# Substitutions in a minibinder against a dipteran ZAD domain-containing protein

The target is a ZAD domain-containing protein from Diptera, possibly a single domain of it. Its site is largely helical and mixes hydrophobic and polar side chains.

Target sequence: MTEGMLTNATDQHQTDELNFTTFTDLCRFCSIKSGPAKIHLFDKEAEQRNLLFKIRSLLPTNITKDDFLPKKICERCLIKLEQLFEWKNVCIQTDSVLRNYAESMRAVTATINFQVIRGQVRQFDIYACLVHKCSEIAGIFEHYNR

Starting binder, 73 residues: SKFLKEQKKGHEGFLSIVKEHHKQLMEFIKSFEEDSEEGKEAKKKAIKAAEKAHKPIVAQLEKRIKDIEKASN

Co-folded model of the target and the binder:
């Protein structure tokens, strides 16, 4: 029992260190201890992984060197961040390919002479289906752009 | 991840739709019986436009499928 009392200065430093070191060692995104595989958001590894760019792309938060909040990301949150950024990129490129297809079909429809094509009565059902699909895609695209 | 695998499957399904639509469009255009030089030229323009539109879309989809595969591994 008296061995613990020789640590009075340790107790005071321990309390101060626990208050500040514990807070600054928390993960910025989940508030759990960062752990040994953590990344400091302003270190070279974070810059090489472009982490701040990815964070700002996914979240409305503003992380700066000067704020008083923790500046670490734990392994679990890092994995989630990388997965969410890839998800966002896939979604953006899905939108791009759908948009490019719709625009291409509008261009093809504009090239086809409907009056010449209407003279081909035996193909009417197939042609009507194709034109309807092209017009439907193009109409959807213009609707969402408003 | 499961999401990326589902996205790959979704892109593969869309690629299949694009290819089938192109096949049907080309069969329809090629079925035109045009005796006039104006009709023959219009048929050629339609074929060329459909092919010009198709190739970049397929290339974009195939690249995305490959990229999603790499990201899921």
């Amino acid at each position: 029992m008296t061995e613990g009392m020789l640590t009075n200065a340790t107790d005071q430093h321990q309390t101060d260190e626990l208050n500040f070191t514990t807070f600054t060692d928390l993960c910025r995104f989940c508030s759990i201890k960062s752990g040994p595989a953590k990344i400091h958001l302003f270190d070279k590894e974070a810059e090489q992984r472009n982490l701040l760019f990815k964070i700002r792309s996914l979240l409305p938060t503003n992380i700066t060197k000067d704020d008083f909040l923790p500046k670490k990301i734990c392994e679990r949150c890092l994995i989630k961040l990388e997965q969410l950024f890839e998800w966002k990129n896939v979604c953006i490129q899905t939108d791009s390919v759908l948009r490019n297809y719709a625009e291409s079909m509008r261009a093809v429809t504009a090239t086809i002479n409907f009056q010449v094509i209407r003279g081909q009565v035996r193909q009417f059902d197939i042609y009507a289906c194709l034109v309807h699909k092209c017009s439907e895609i193009a109409g959807i695209f213009e609707h969402y752009n408003r | 991840s499961k999401f990326l695998k589902e996205q790959k499957k979704g892109h593969e399904g869309f690629l299949s739709i694009v290819k089938e639509h192109h096949k049907q469009l080309m069969e329809f255009i090629k079925s035109f019986e045009e005796d006039s030089e104006e009709g023959k030229e219009a048929k050629k323009k339609a074929i060329k436009a459909a092919e010009k539109a198709h190739k970049p879309i397929v290339a974009q989809l195939e690249k995305r499928i490959k990229d999603i595969e790499k990201a899921s591994n």

The binder initially lays helix 1 along target residues including Trp87, Val90, Thr94 and Tyr101, while helix 2 reaches from target Gln93 to Thr111. All structures and binding effects here are computed, so they are plausible estimates and not measurements. Each mutant is made from, and compared with, the incumbent, the best binder so far.

## Mutant 1

His21→Glu/Phe32→Ser is expected to hurt. In helix 1, His21 hydrogen-bonds to target Tyr101 and rests against Met105 and Leu130, while loop residue Phe32 grazes target Gln120. The mutant cannot be placed reliably. A carboxylate may suit those hydrophobic neighbours poorly, but neither substitution is isolated.

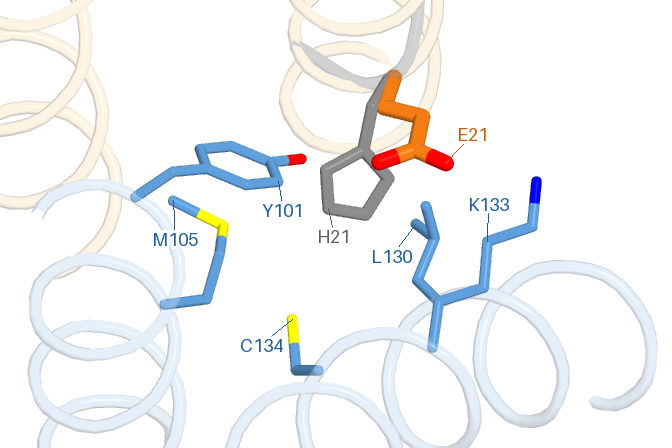
His21→Glu overlaid on the incumbent's pose, with the old side chain gray, the new one orange, and target residues including Tyr101, Met105 and Leu130 blue. These views use one predicted model apiece and draw its polar contacts as dashes; some don't hold up in repeat predictions, and the text doesn't count them.

## Mutant 2

Phe28→Asn/Arg64→Lys is also expected to hurt. Phe28 in helix 1 brushes target Gln123, and Arg64 in helix 2 hydrogen-bonds to target Gln93. No dependable pose emerges, so the cause could be the lost ring, lysine's shorter reach or both.

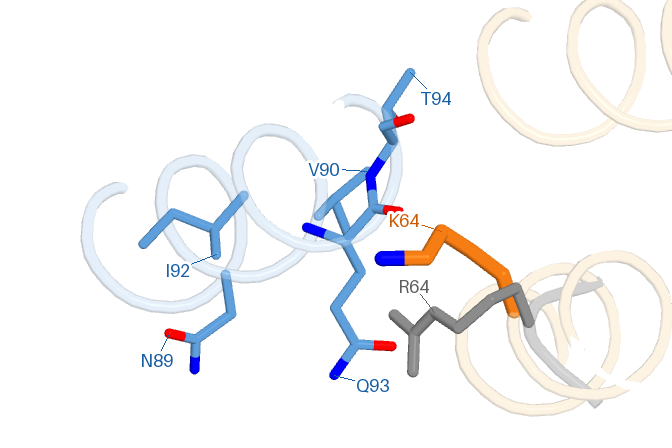
Arg64→Lys overlaid on the incumbent's pose, near target Val90 and Gln93.

## Mutant 3

Val18→Thr, though similar in shape, is expected to hurt. This helix 1 valine sits against target Tyr101, and the mutant's placement is uncertain. Exchanging a methyl for a hydroxyl plausibly spoils a nonpolar contact.

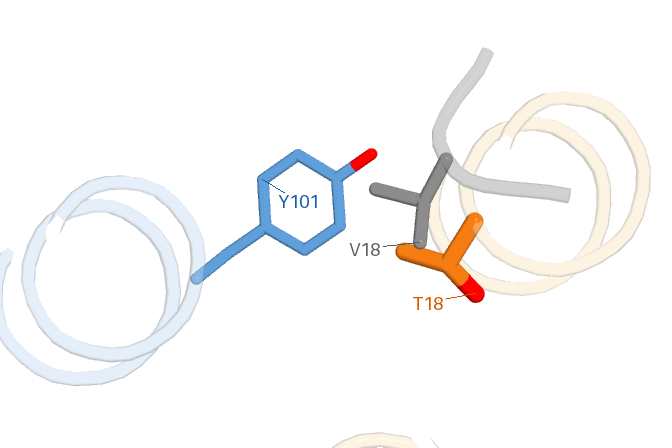
Val18→Thr beside target Tyr101.

## Mutant 4

The expectation for Ala53→Leu is that it hurts. Ala53 in helix 2 lightly contacts target Ser104, Met105 and Val108. Leucine yields no trustworthy pose, perhaps because the gap is too narrow for it.

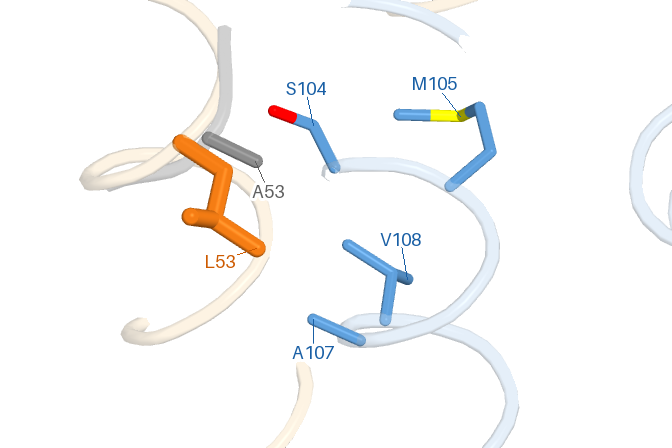
Ala53→Leu overlaid on the incumbent's pose, near target Ser104, Met105 and Val108.

## Mutant 5

Together, Leu4→Tyr/Ala46→Gly/Ala49→Gln/Gln60→Leu are expected to hurt. In helix 2, Gln60 hydrogen-bonds to target Ser96 and Asn100, and Ala49 meets target Thr111. Binder Leu4 and Ala46 make only marginal contact. Leucine cannot supply glutamine's hydrogen bonds and glycine may loosen the helix, but the unresolved pose leaves the cause open.

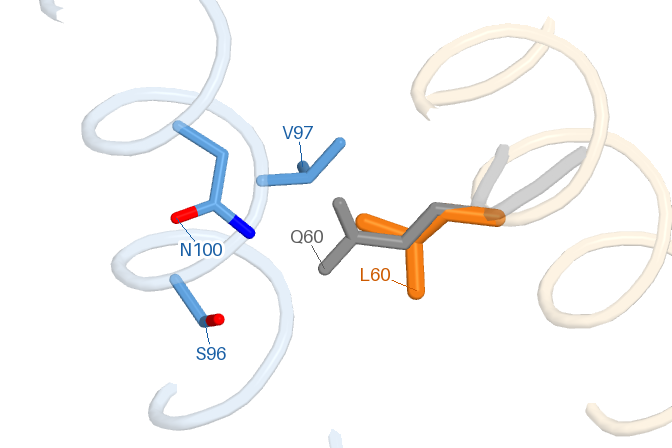
Gln60→Leu overlaid on the incumbent's pose, near target Ser96, Val97 and Asn100.

## Mutant 6

Gln7→Arg is expected to hurt binding. Gln7 in helix 1 lies against target Val90, and the mutant finds no convincing position. A longer, charged side chain may be hard to accommodate beside this valine.

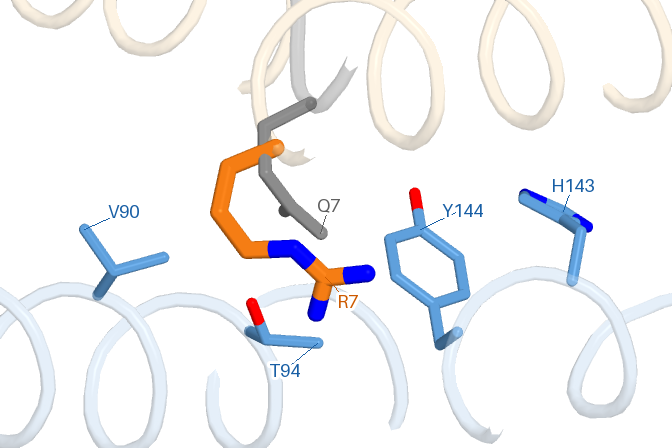
Gln7→Arg with target Val90, Thr94, His143 and Tyr144.

## Mutant 7

The combination Phe3→Tyr/Leu25→Phe/Glu33→Ser/Lys45→Val is expected to hurt. In helix 1, Phe3 packs against target Trp87 and Leu25 skims target Val108 and Ile112. Binder Glu33 and Lys45 are peripheral. With the mutant's placement in doubt, the contacts single out no cause.

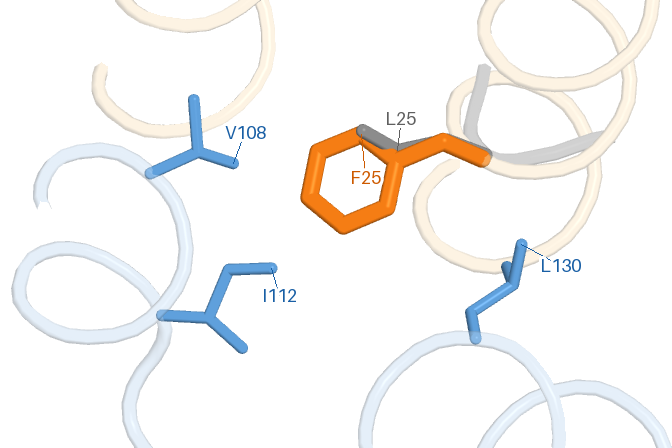
Leu25→Phe overlaid on the incumbent's pose, near target Val108, Ile112 and Leu130.

## Mutant 8

Lys45→Ser is expected to make little difference. Either side chain at this helix 2 position only grazes target Thr111, suggesting a minor role. The starting design remains the incumbent.

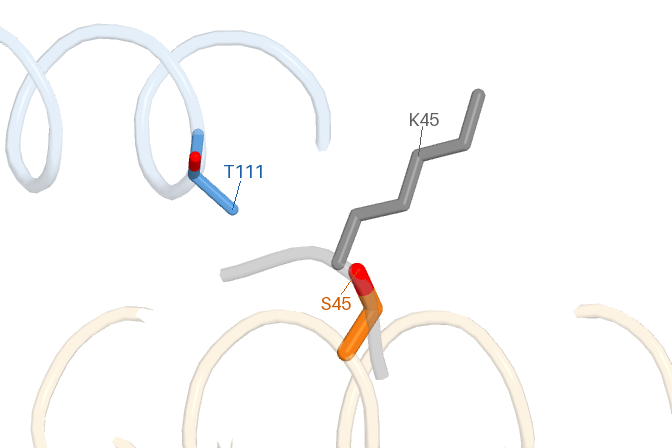
Lys45→Ser beside target Thr111.

## Mutant 9

Ser36→Trp/Arg64→His is expected to help, and this mutant becomes the incumbent. His64 gives up arginine's hydrogen bond to target Gln93 but still packs there and also reaches Val97. Neither serine nor tryptophan at loop position 36 holds a steady contact, and binder His21 leaves target Met105. The compact histidine may fit better, although its contribution is not isolated.

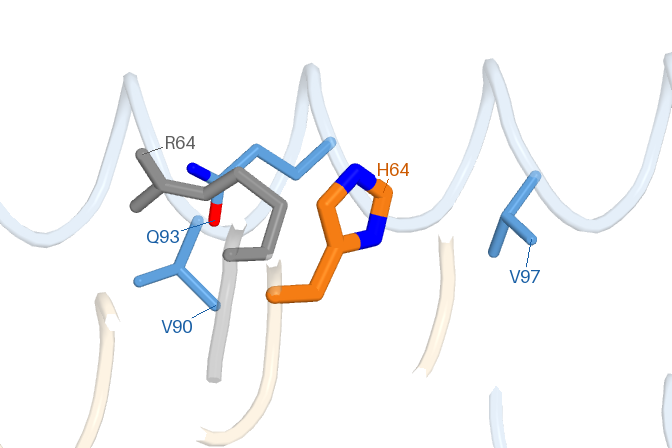
Arg64→His with target Val90, Gln93 and Val97.

## Mutant 10

Phe14→Leu/His21→Gly, both in helix 1, is expected to hurt. Phe14 spans target Val97, Leu98, Tyr101 and Ile137, whereas leucine reaches only Leu98. Glycine loses the hydrogen bond to target Tyr101. The pose shifts, bringing binder Phe32 onto target Arg122 and binder Trp36 onto target Ile117, apparently without making up the loss.

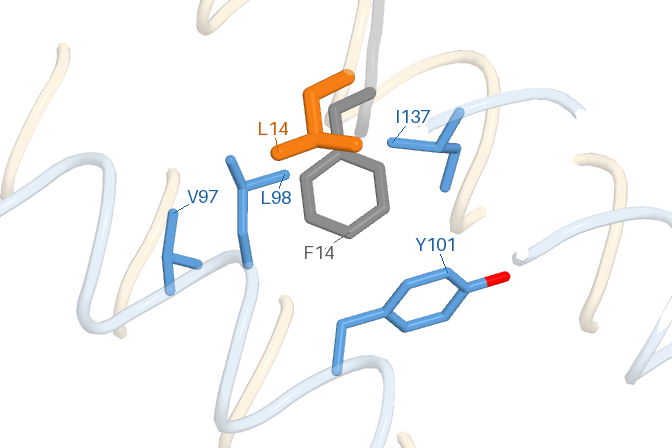
Phe14→Leu among target Val97, Leu98, Tyr101 and Ile137.

## Mutant 11

His11→Tyr is expected to help and is carried forward. The helix 1 tyrosine keeps histidine's hydrogen bond to target Thr94, packs against that residue and bonds to the backbone of Val90 and Thr94. As the pose shifts, binder Phe3, His21 and Gln24 gain contacts with target Val90, Ile137 and Lys133, respectively, while binder Ile68 leaves Val90. The longer, hydroxyl-tipped ring probably anchors the helix better.

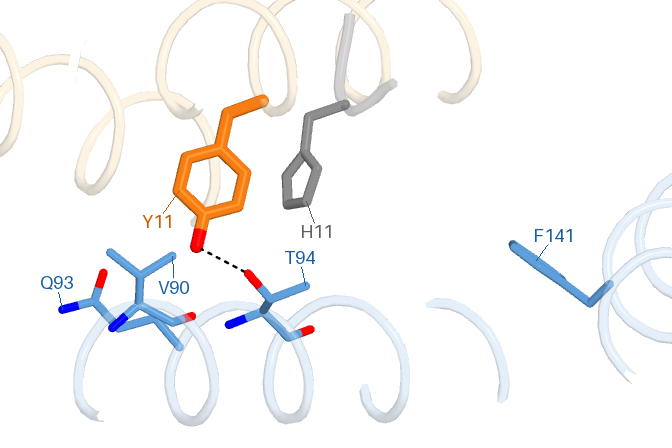
His11→Tyr with target Val90, Gln93, Thr94 and Phe141.

## Mutant 12

Phe28→Met/Phe32→Ile is expected to help, and both substitutions are kept. By now, both phenylalanines lie against target Ile126. Met28 gives up that contact but retains target Cys129 and Leu130, while Ile32 keeps it and adds target Tyr127. Binder Leu25 gains target Lys133, and binder Glu34 engages target Val121 and the Arg122 backbone. Less bulky hydrophobic side chains may let the loop settle closer.

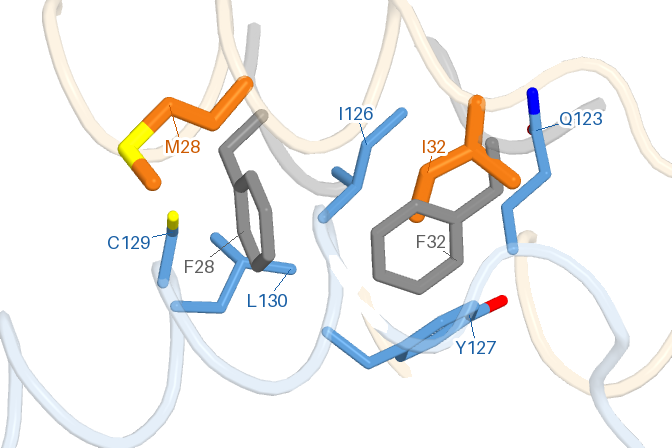
Phe28→Met/Phe32→Ile with target Ile126, Tyr127, Cys129 and Leu130.

## Mutant 13

Phe3→Met/Phe14→Trp/Glu34→Met/Ala49→Tyr is expected to hurt severely. In the incumbent, Phe3 covers target Trp87 and Val90, Phe14 covers Val97, Leu98 and Tyr101, Glu34 bonds to the target loop's backbone, and Ala49 meets Thr111. No credible pose remains. Crowding by larger rings and loss of the carboxylate are both possible causes.

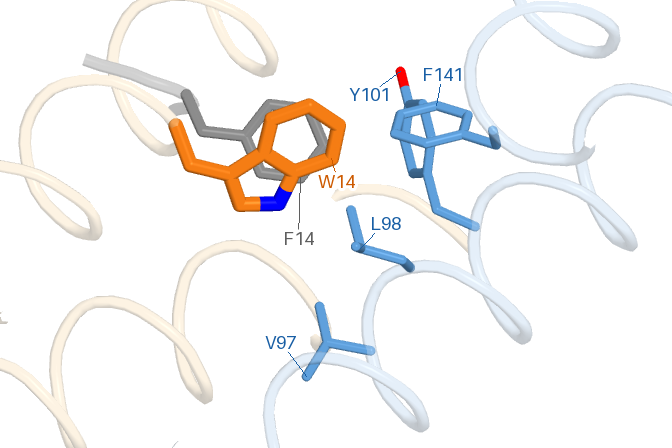
Phe14→Trp among target Val97, Leu98, Tyr101 and Phe141.

## Mutant 14

Phe14→Tyr/Glu33→Met/Trp36→Phe/Gly39→Ala is likewise expected to hurt greatly. Trp36 now rests on target Gln120 and Arg122, while the backbones of binder Glu33 and Gly39 bond to target Gln123 and Gln120, respectively. The mutant cannot be positioned with confidence. The loop may be disturbed, or the added hydroxyl at position 14 may suit its hydrophobic surroundings poorly.

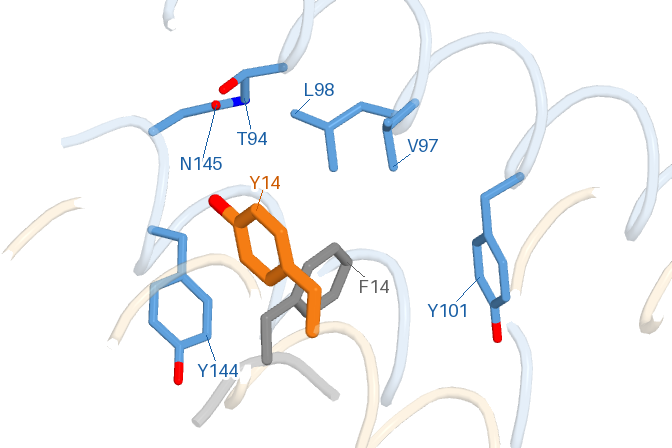
Phe14→Tyr with target Thr94, Val97, Leu98 and Tyr101.

## Mutant 15

For Phe3→Glu/Met28→His, the expectation is that binding is badly hurt. Glu3 abandons target Trp87 and Val90, and His28 keeps target Cys129 but loses Leu130. Binder Leu25 and Glu34 also release target Lys133 and Arg122, respectively. Both substitutions bring polar groups to hydrophobic patches, a likely mismatch.

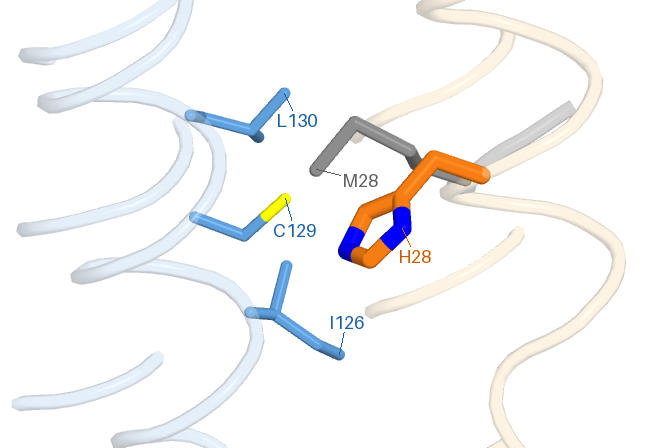
Met28→His beside target Ile126, Cys129 and Leu130.

## Mutant 16

Ala42→Thr in helix 2 is expected to hurt. Threonine still touches target Gln115 but lacks alanine's backbone hydrogen bond to it. Binder Leu25 and Glu34 lose contacts, and binder Lys45 approaches the like-charged target Arg118. The branched side chain may push this region out of alignment.

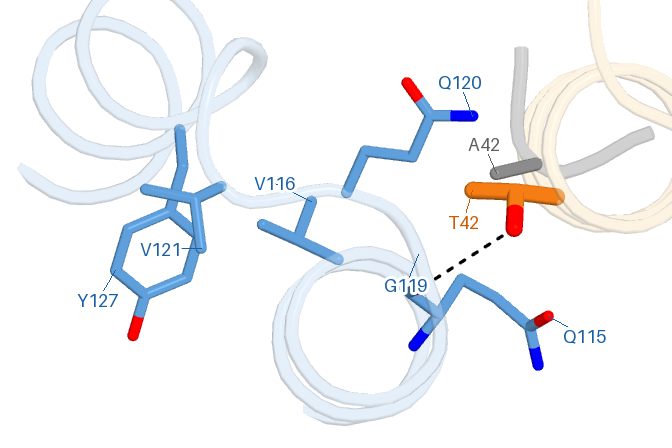
Ala42→Thr with target Gln115, Gln120 and Val121.

## Mutant 17

The pair Leu25→Phe/Glu34→Gln is expected to hurt. Position 25 moves from target Lys133 and Cys134 to Val108 and Ile112. Gln34 loses glutamate's hydrogen bonds to the backbone of target Arg122 and Gln123, and binder Gly39 and Ala42 lose their backbone bonds too. A carboxylate may suit the target loop better, though the bulkier Phe25 could equally be responsible.

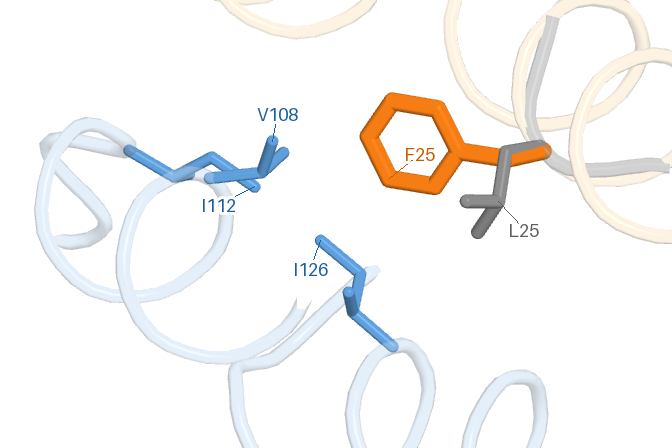
Leu25→Phe near target Val108, Ile112 and Ile126, with the incumbent overlaid on the mutant's pose.

## Mutant 18

Gln7→Ala/Ile29→Met/Glu41→Lys/Ala59→Gly is expected to help, and the whole set is kept. In helix 1, Ala7 has only glancing contact with target Val90, and Met29 meets target Leu130 as isoleucine does. Helix 2 positions 41 and 59 have no steady contact before or after, and binder Ala42 loses its backbone bond to target Gln115. These contacts do not explain the gain.

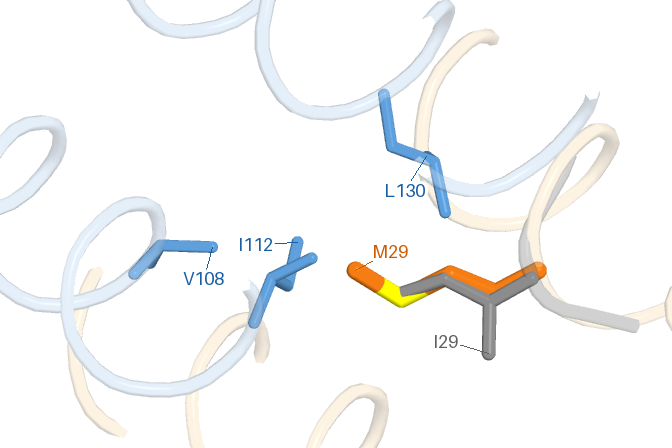
Ile29→Met with target Val108, Ile112 and Leu130.

## The final design

Mutant 18 is the best overall and is predicted to bind far better than the start, with a confidently modelled interface. It carries Gln7→Ala/His11→Tyr/Phe28→Met/Ile29→Met/Phe32→Ile/Ser36→Trp/Glu41→Lys/Ala59→Gly/Arg64→His.

Final sequence: SKFLKEAKKGYEGFLSIVKEHHKQLMEMMKSIEEDWEEGKKAKKKAIKAAEKAHKPIVGQLEKHIKDIEKASN

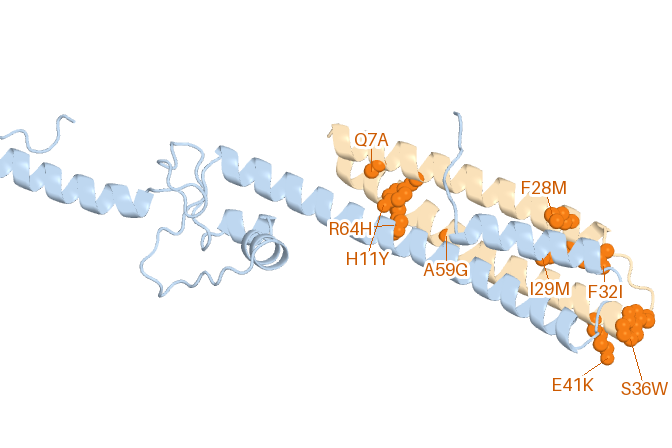
The final complex, with the target pale blue, the binder pale orange and side chains that differ from the start as orange spheres.

## What the target wants from a binder

Along binder helix 1, the predictions favor aromatic and nonpolar side chains: Phe3 against target Trp87 and Val90, Phe14 over Val97, Leu98 and Tyr101, and Val18 against Tyr101. Tyrosine at position 11 combines packing with hydrogen bonds around target Thr94 and is the only gain traced to a single substitution.

Against the target's Ile126 to Cys134 stretch, they favor nonaromatic hydrophobic residues at binder positions 25, 28, 29 and 32. The target's Gln120 to Gln123 loop is held by binder Glu34 and Trp36, with Asp35 forming a salt bridge to target Arg122. In helix 2, they favor small residues at 42, 49 and 53, nonpolar Ile57 and Leu61, a hydrogen-bonding Gln60 facing target Ser96 and Asn100, and His64 against target Gln93.

Single substitutions argue against arginine at binder position 7, a hydroxyl at 18 and extra bulk at 42 or 53. With less certainty, because the substitutions come in groups, the predictions also disfavor polar residues at 3 and 28, phenylalanine at 25, and replacing Phe14, His21 or Glu34.